Mutations in a minibinder against an Actinomyces sensor histidine kinase

The target is a sensor histidine kinase from Actinomyces, possibly a single domain of it.

Target sequence: MSDDVAAAGFDVVFRRVGQDAPSRLQATTLSRAAREMGANIVRHADRARPVTLTLTLGPDVIRLVSTNGIAEDAPRLPRSGTGIVGMRERLAAIEGTLTTLAEDGAWMVAATIPLDPPRPTPLERIP

Starting binder: NEREIRREMRRIKRKLKDRLKEKGVNPDIFQAHYLYALHLALEAAGDPEKAKLRIEEFKKVAEAMLNLPAEEVERILQ

Backbone model:
């Protein structure tokens, strides 16, 4: 996600919160969500404003949140596009949600997956 | 309720936005943090105590940003 967005000329800020590992299904679903978020940014975002991406890997929740500036000559928001609808449905299948917000010329997409399973073993200490 | 959450979050944002901009914090980075925090507060709209805690956390983080150099604030938000 961030490589494609950076290649399109955006200033990308990435932040990771927490260190829990998602399940394979959760990771796959988030990866698909991230690709769709990136495609929408490349097509719709104001290139003069930064893109932020925040990944939360906490014990009670996994979140992937992106923000971007809304390009003035692209007034249609991607909240109802085919990719957004499909992403919302895929998240719902694993009890996740997709939320969008628009305020003051900025756009946010948030994929949220609440967690029930026990925390996985920390990353290998010995490489 | 969501309307009250949005009103309170906007009030906090307005109070701090100009002060952070004067300090040299990129207003787009602060806007991104605001939207993230707004989402968290709205997610808790069905639990007023949780929503209040999330609003207060945004306020505390934003006020802490005023006490740090702008470079450090942007590094923390990254």
């Amino acid at each position: 996600m961030s490589d494609d967005v950076a290649a399109a000329g955006f200033d990308v800020v990435f932040r990771r919160v927490g260190q829990d590992a998602p399940s394979r299904l959760q990771a796959t679903t988030l990866s698909r969500a991230a690709r769709e978020m990136g495609a929408n940014i490349v097509r719709h975002a104001d290139r003069a404003r930064p893109v932020t991406l925040t990944l939360t890997l906490g014990p009670d929740v996994i979140r992937l949140v992106s923000t971007n500036g809304i390009a003035e000559d692209a007034p249609r928001l991607p909240r109802s596009g085919t990719g957004i609808v499909g992403m919302r449905e895929r998240l719902a299948a694993i009890e996740g949600t997709l939320t969008t917000l628009a305020e003051d010329g900025a756009w946010m997409v948030a994929a949220t997956i609440p967690l029930d399973p026990p925390r996985p073993t920390p990353l290998e200490r010995i490489p | 309720n969501e309307r009250e959450i949005r009103r309170e979050m906007r009030r906090i944002k307005r109070k701090l936005k100009d002060r952070l901009k004067e300090k040299g914090v990129n207003p787009d980075i602060f806007q991104a943090h605001y939207l993230y925090a707004l989402h968290l507060a709205l997610e808790a709209a069905g639990d007023p105590e949780k929503a209040k805690l999330r609003i207060e956390e945004f306020k505390k983080v934003a006020e802490a940003m005023l006490n740090l150099p702008a470079e450090e604030v942007e590094r923390i938000l990254q």

All structures and effects described here are computed predictions, and none has been confirmed by experiment.

1. The mutation p.His39Gly removes a side chain in binder helix 2 that rests on target strand residues Thr99, Met108 and Ala110. The complex shows about the same predicted binding, and the starting design remains the running best. Gly39 only grazes the target, and the binder shifts, gaining a salt bridge from its Arg6 to target Glu103. Either histidine contributes little or the shift compensates.

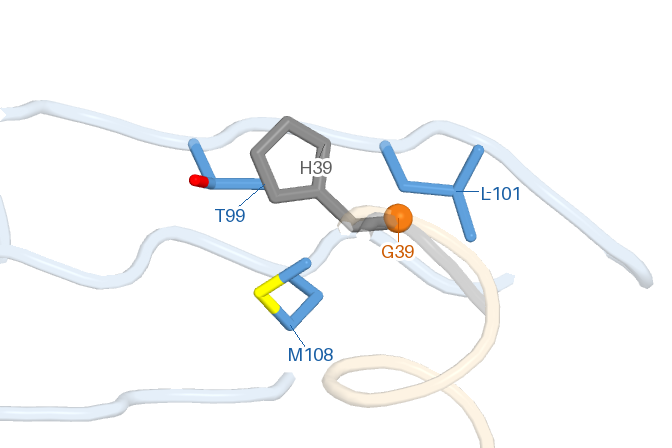
Binder p.His39Gly near target Thr99, Leu101 and Met108, with the old binder overlaid on the new pose, the old side chain gray, the new residue orange and target residues blue. The close-ups each come from a single predicted structure, whose polar contacts are dashed; the text counts only contacts that most of the models share.

2. This mutant combines p.Asp28Arg, p.Ile29Gln and p.Gln78Ser. Binder Asp28 lies against target loop residues Arg49 and Pro50, Ile29 against Pro50, and the terminal Gln78 against target Val13. Calculations indicate that the combination disfavors complex formation. Arg28 brings positive charge beside target Arg49, while Gln29 and Ser78 make little or no contact. Repulsion is plausible, but the mutations cannot be judged separately.

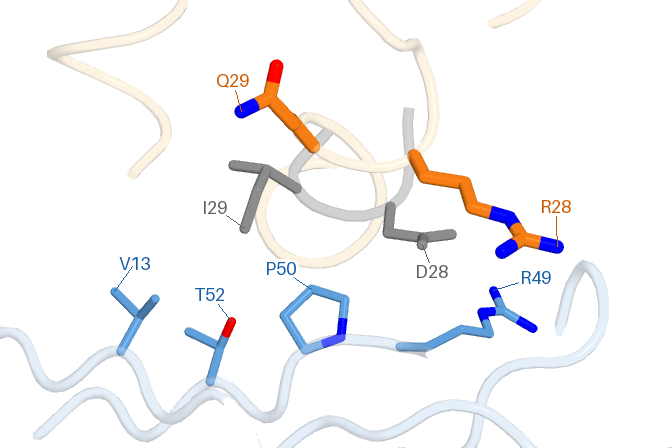
Binder p.Asp28Arg and p.Ile29Gln with target Val13, Arg49, Pro50 and Thr52.

3. In binder helix 1, p.Arg6Asn replaces a residue that only brushes target Leu101. The predicted effect on binding is neutral. Asn6 has no lasting contact, suggesting that this position is peripheral.

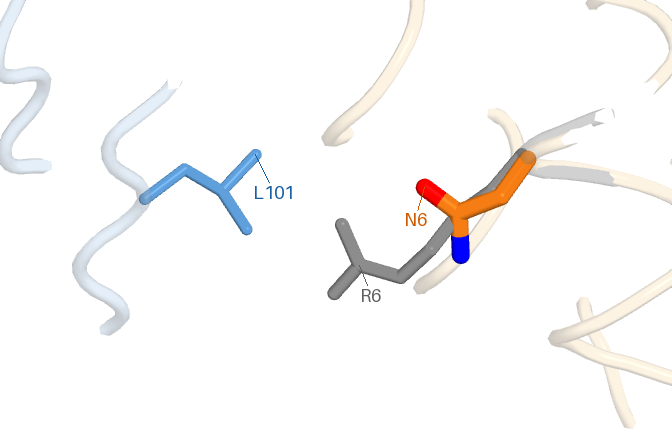
Binder p.Arg6Asn with target Leu101.

4. The mutation p.Leu38Pro changes a leucine in binder helix 2 that leans on target Leu101. Predicted affinity worsens. Pro38 loses the contact, the binder moves, and its Arg10 and Lys13 lose their salt bridges to target Glu103 and Asp104. Proline lacks the amide hydrogen that a helix needs, so distortion probably compounds the loss of hydrophobic packing.

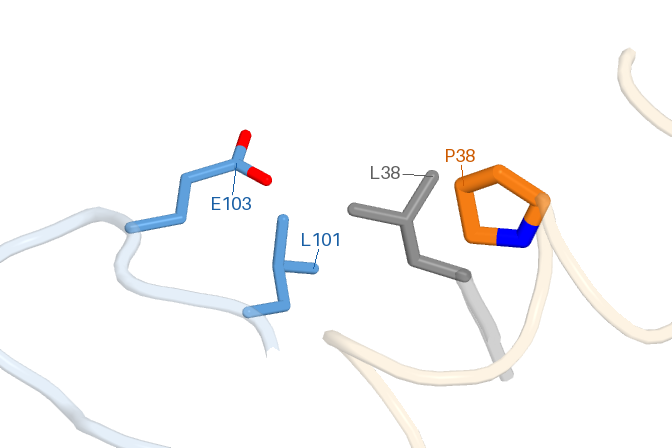
Binder p.Leu38Pro with target Leu101 and Glu103.

5. With p.Leu35Tyr, an aromatic ring replaces the helix 2 leucine seated on target Ala106 and Met108. Modelled binding is reduced. Tyr35 keeps both partners and also reaches target Thr67 and Glu103, but the binder is displaced and its Lys13 parts from target Asp104. The ring seems too bulky for this site, despite its wider reach.

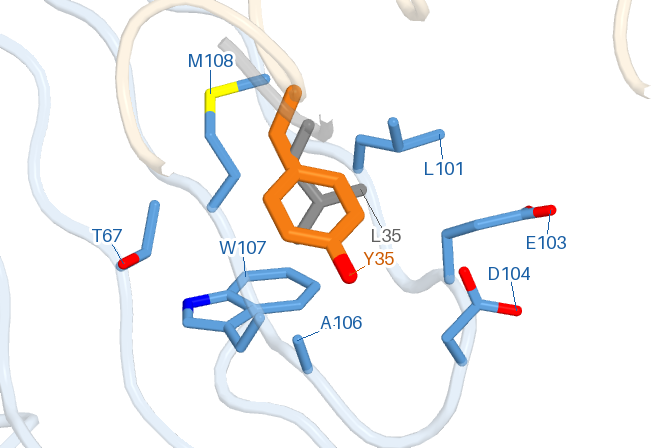
Binder p.Leu35Tyr with target Thr67, Glu103, Ala106 and Met108.

6. The mutation p.Leu40Ile alters a binder helix 2 residue lying against target Arg63. The complex shows essentially unchanged predicted binding. Ile40 keeps that contact, so either hydrophobic isomer appears to serve.

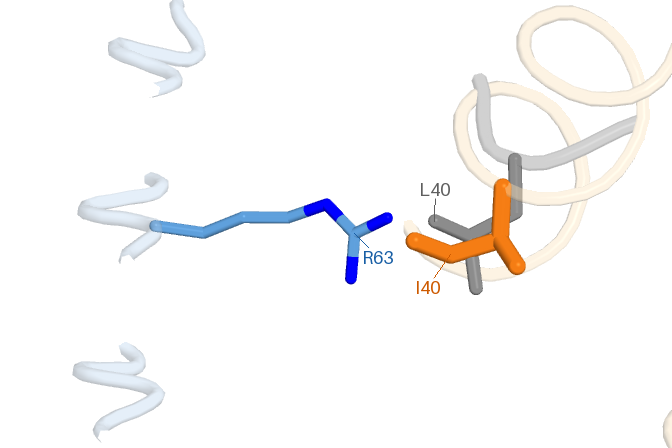
Binder p.Leu40Ile with target Arg63.

7. The mutation p.Asp28Ala removes the binder carboxylate beside target Arg49 and Pro50. Calculations find it neutral toward complex formation. Ala28 retains only Pro50, and the binder resettles with a new salt bridge from its Arg10 to target Asp104. The acid appears dispensable.

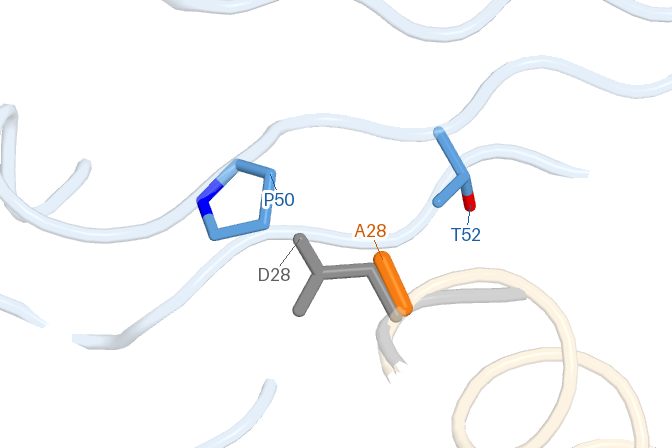
Binder p.Asp28Ala with target Pro50 and Thr52, the old binder overlaid on the new pose.

8. In p.His39Asn, a small amide replaces the binder ring that covers target Thr99, Met108 and Ala110. The predicted effect is favorable, and this mutant becomes the running best. Asn39 forms a hydrogen bond to Thr99 while still touching Met108. A short polar side chain probably suits the threonine hydroxyl, offering a bond that neither histidine nor glycine makes.

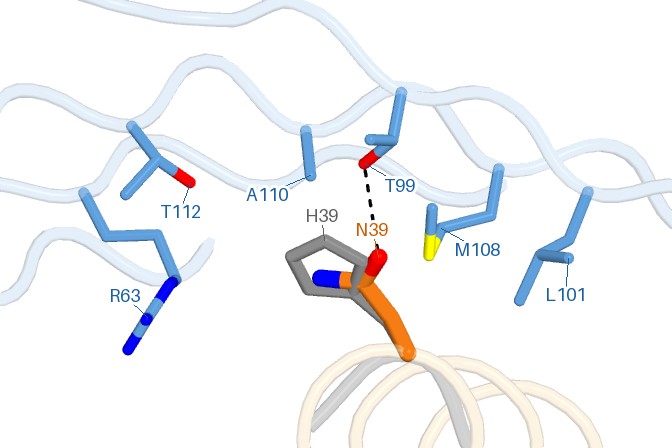
Binder p.His39Asn with target Thr99, Met108 and Ala110.

9. The next mutant carries p.Arg6Tyr, p.His33Phe and p.Asn67Gly. Binder Arg6 and His33 skim target Leu101 and Arg15, respectively, and binder loop residue Asn67 has no stable partner. Predicted affinity improves, and all three are carried forward in the running best. Tyr6 only grazes the target, and Phe33 and Gly67 make no lasting contact. Elsewhere, binder Ile29, Tyr36 and Leu53 gain packing on target Val13, Arg63 and Asp60, respectively. The benefit may be indirect and cannot be assigned to one mutation.

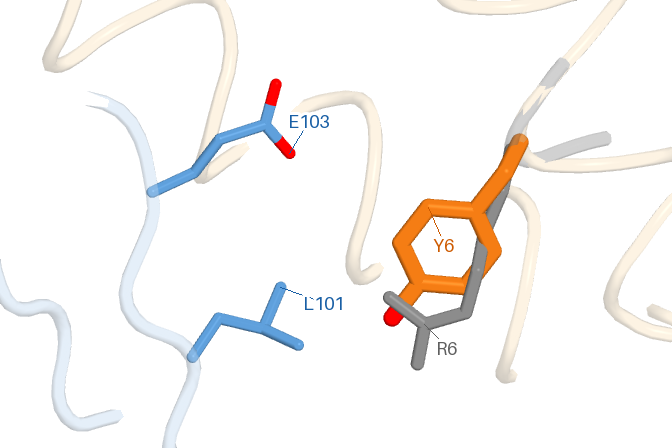
Binder p.Arg6Tyr with target Leu101 and Glu103.

10. Here p.Leu35Arg, p.Leu42Arg and p.Lys60Gly come together. Binder Leu35 sits on target Ala106 and Met108, Leu42 brushes target Leu101, and Lys60 in helix 3 lies on target Val17. Modelled binding falls sharply. The binder adopts a different pose, with neither arginine engaged and Gly60 scarcely in contact. Charges facing a nonpolar patch are a likely cause, although glycine may also loosen helix 3.

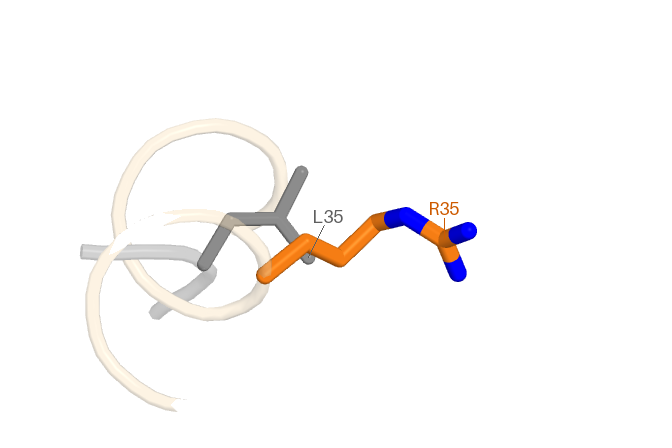
Binder p.Leu35Arg, the old binder overlaid on the new pose, with no target residue near enough to draw.

11. The mutation p.Asn39Gln adds a methylene to the binder side chain that bonds to target Thr99 and touches Met108. The complex shows impaired predicted binding. Gln39 keeps Met108 but loses the hydrogen bond. Since the amide is the same, length is probably what matters.

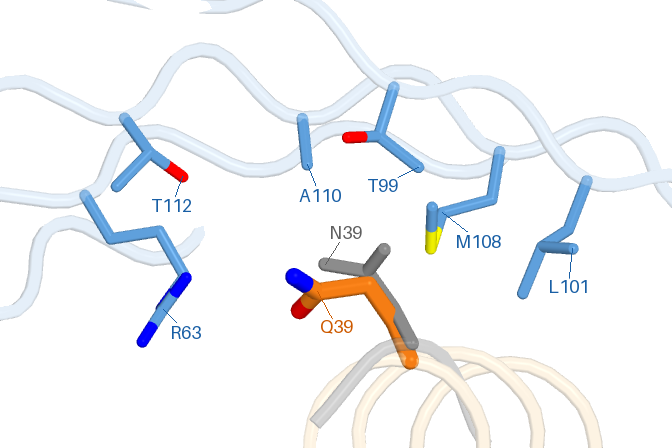
Binder p.Asn39Gln with target Thr99 and Met108.

12. The mutation p.Gln31Met replaces a binder helix 2 residue that hydrogen-bonds to the backbone of target Glu103. Calculations show little effect on complex formation, and the running best stands. Met31 lies against target Glu103, Asp104 and Ala106, apparently an even trade of hydrogen bond for packing.

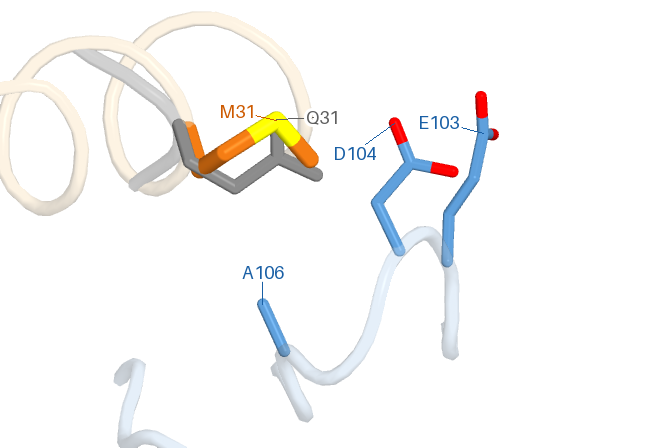
Binder p.Gln31Met with target Glu103, Asp104 and Ala106.

13. With p.Asn39Lys, a long cation replaces the binder amide facing target Thr99 and Met108. The predicted effect is strongly unfavorable. Lys39 touches target Thr100, Leu101 and Met108 without bonding to Thr99, and the binder shifts, separating its Asp28 from target Arg49. Excess length and an unpaired charge probably both count against it.

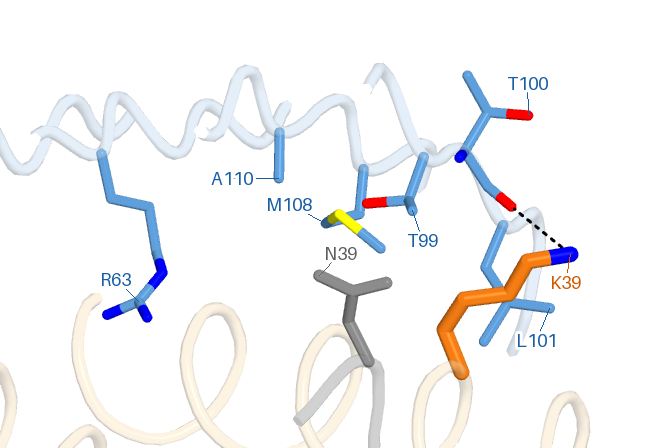
Binder p.Asn39Lys with target Thr99, Thr100, Leu101 and Met108.

14. This mutant joins p.Leu16Ala, p.Gln31Met and p.Ala51Leu. Binder Gln31 bonds to the backbone of target Glu103, whereas Leu16 in helix 1 and Ala51 in helix 3 have no stable target contact. Predicted affinity rises, and all three enter the running best. Met31 rests on target Asp104, and binder Lys13 and Tyr34 regain a salt bridge and a hydrogen bond, respectively, to Glu103. Because p.Gln31Met alone is neutral, the other mutations may help by adjusting the binder's own packing, though neither is tested singly.

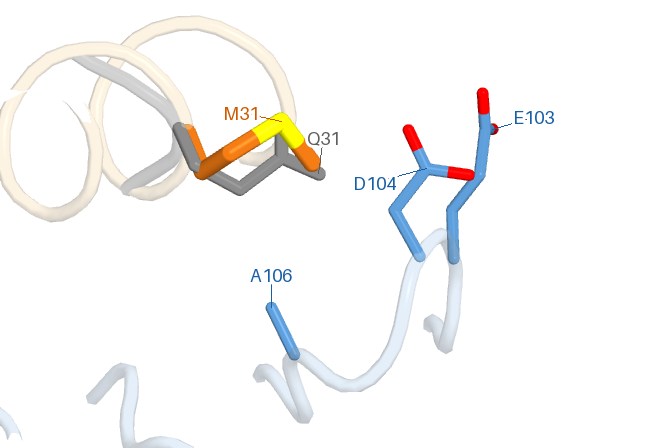
Binder p.Gln31Met with target Glu103, Asp104 and Ala106.

15. The mutations p.Lys13Tyr, p.Leu35Lys and p.Ala64Arg are made together. Binder Lys13 pairs with target Glu103 and Asp104, Leu35 sits on target Ala106 and Met108, and Ala64 makes a backbone hydrogen bond with target Arg15. Modelled binding is greatly reduced. No reliable pose emerges, so new contacts are unknown. Lost salt bridges, a charge at the hydrophobic site and repulsion from Arg15 could each contribute.

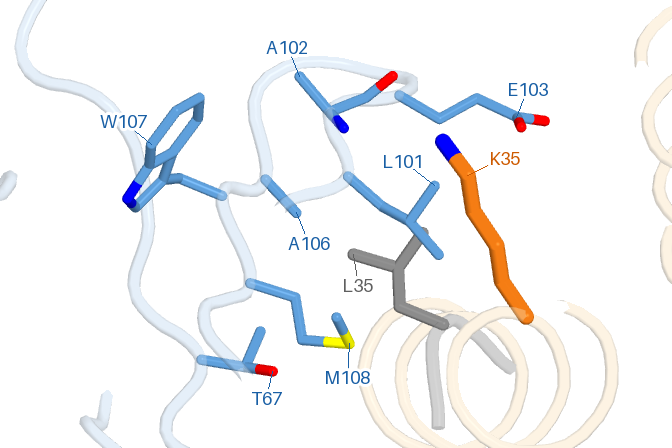
Binder p.Leu35Lys with target Ala106 and Met108, the mutant overlaid on the earlier pose.

16. The mutation p.Lys60Glu reverses the charge of the binder residue lying on target Val17. The complex shows similar predicted binding, leaving the running best in place. Glu60 also rests on Val17, which suggests that the contact uses the side chain's carbons, whatever its charge.

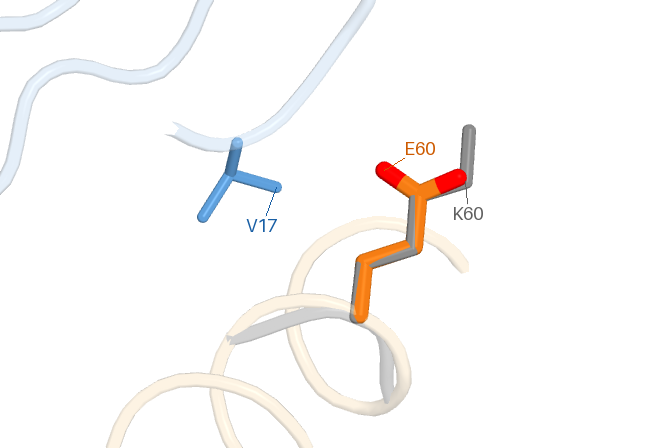
Binder p.Lys60Glu with target Val17.

17. The mutation p.Asp28Gly removes a binder side chain that now forms a salt bridge with target Arg49 and touches Pro50. Calculations rate it neutral toward complex formation. Gly28 hardly reaches Pro50, but binder Ile29 takes up contact there. As with alanine, losing the acid seems to cost little.

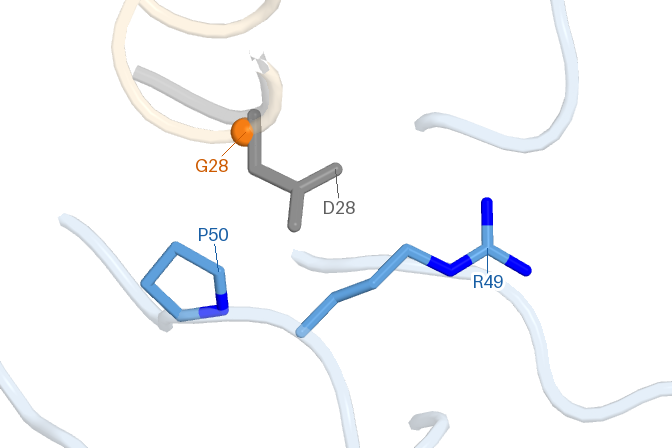
Binder p.Asp28Gly with target Arg49 and Pro50.

18. This mutant combines p.Arg10Val, p.Leu38Ile and p.Glu43Arg. Binder Arg10 and Glu43 form salt bridges with target Glu103 and Arg63, respectively, and Leu38 leans on target Leu101. The predicted effect is severely unfavorable. The binder cannot be placed with confidence. Removing both ion pairs and setting an arginine opposite Arg63 may be responsible, but no single mutation is isolated.

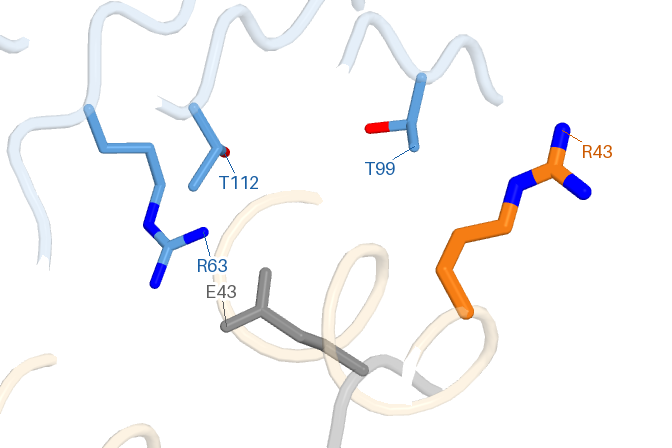
Binder p.Glu43Arg with target Arg63, Thr99 and Thr112, the mutant overlaid on the earlier pose.

19. Here p.Lys13Val accompanies p.Leu42Ser and p.Met65Lys. Binder Lys13 pairs with target Glu103 and Asp104, Leu42 skims target Leu101, and Met65 skims target Thr52 and Thr54. Predicted affinity drops steeply, and the pose is too uncertain to describe. Losing the lysine's salt bridges may matter, as may replacing two hydrophobic residues that could support the binder's fold.

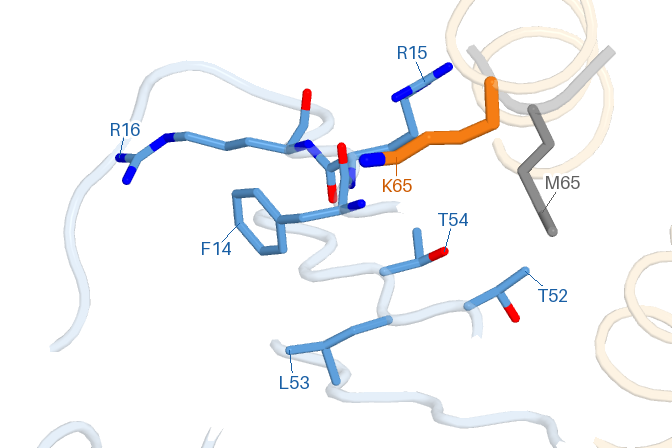
Binder p.Met65Lys with target Arg15, Thr52 and Thr54, the mutant overlaid on the earlier pose.

The best design overall is mutant 14, which carries p.Arg6Tyr, p.Leu16Ala, p.Gln31Met, p.His33Phe, p.His39Asn, p.Ala51Leu and p.Asn67Gly. It is predicted to bind far better than the starting design, with a confidently modelled interface.

Final binder: NEREIYREMRRIKRKAKDRLKEKGVNPDIFMAFYLYALNLALEAAGDPEKLKLRIEEFKKVAEAMLGLPAEEVERILQ

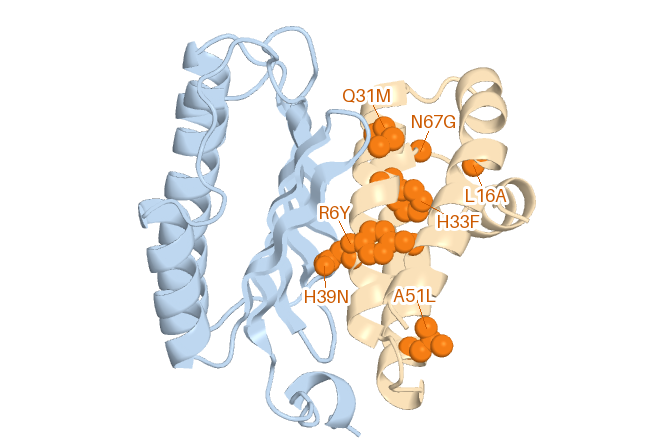
The final complex, with the target pale blue, the binder pale orange and side chains that differ from the start as orange spheres.

The predictions favor an intact helix 2 laid across the target's strands. Binder position 35 suits leucine on target Ala106 and Met108, position 38 leucine on target Leu101, and position 39 a short amide, asparagine, bonded to target Thr99. Binder Ala32 and Tyr36, never varied, cover target Thr52, Thr54, Thr56, Val65 and Thr67.

Around this center, the favored design matches charges: binder Arg10 and Lys13 meet the acidic Glu103 and Asp104 region of the target, and binder Glu43 and Glu57 meet target Arg63. Evidence for these pairs is less direct, since they are changed only in combinations or not at all. Binder positions 6, 28, 31, 40 and 60 tolerate some substitution.

The predictions disfavor proline at binder position 38, tyrosine at 35, and glutamine or lysine at 39. Combined mutants also caution against positive charge at 35 or opposite target Arg49 and Arg63, and against giving up binder Lys13.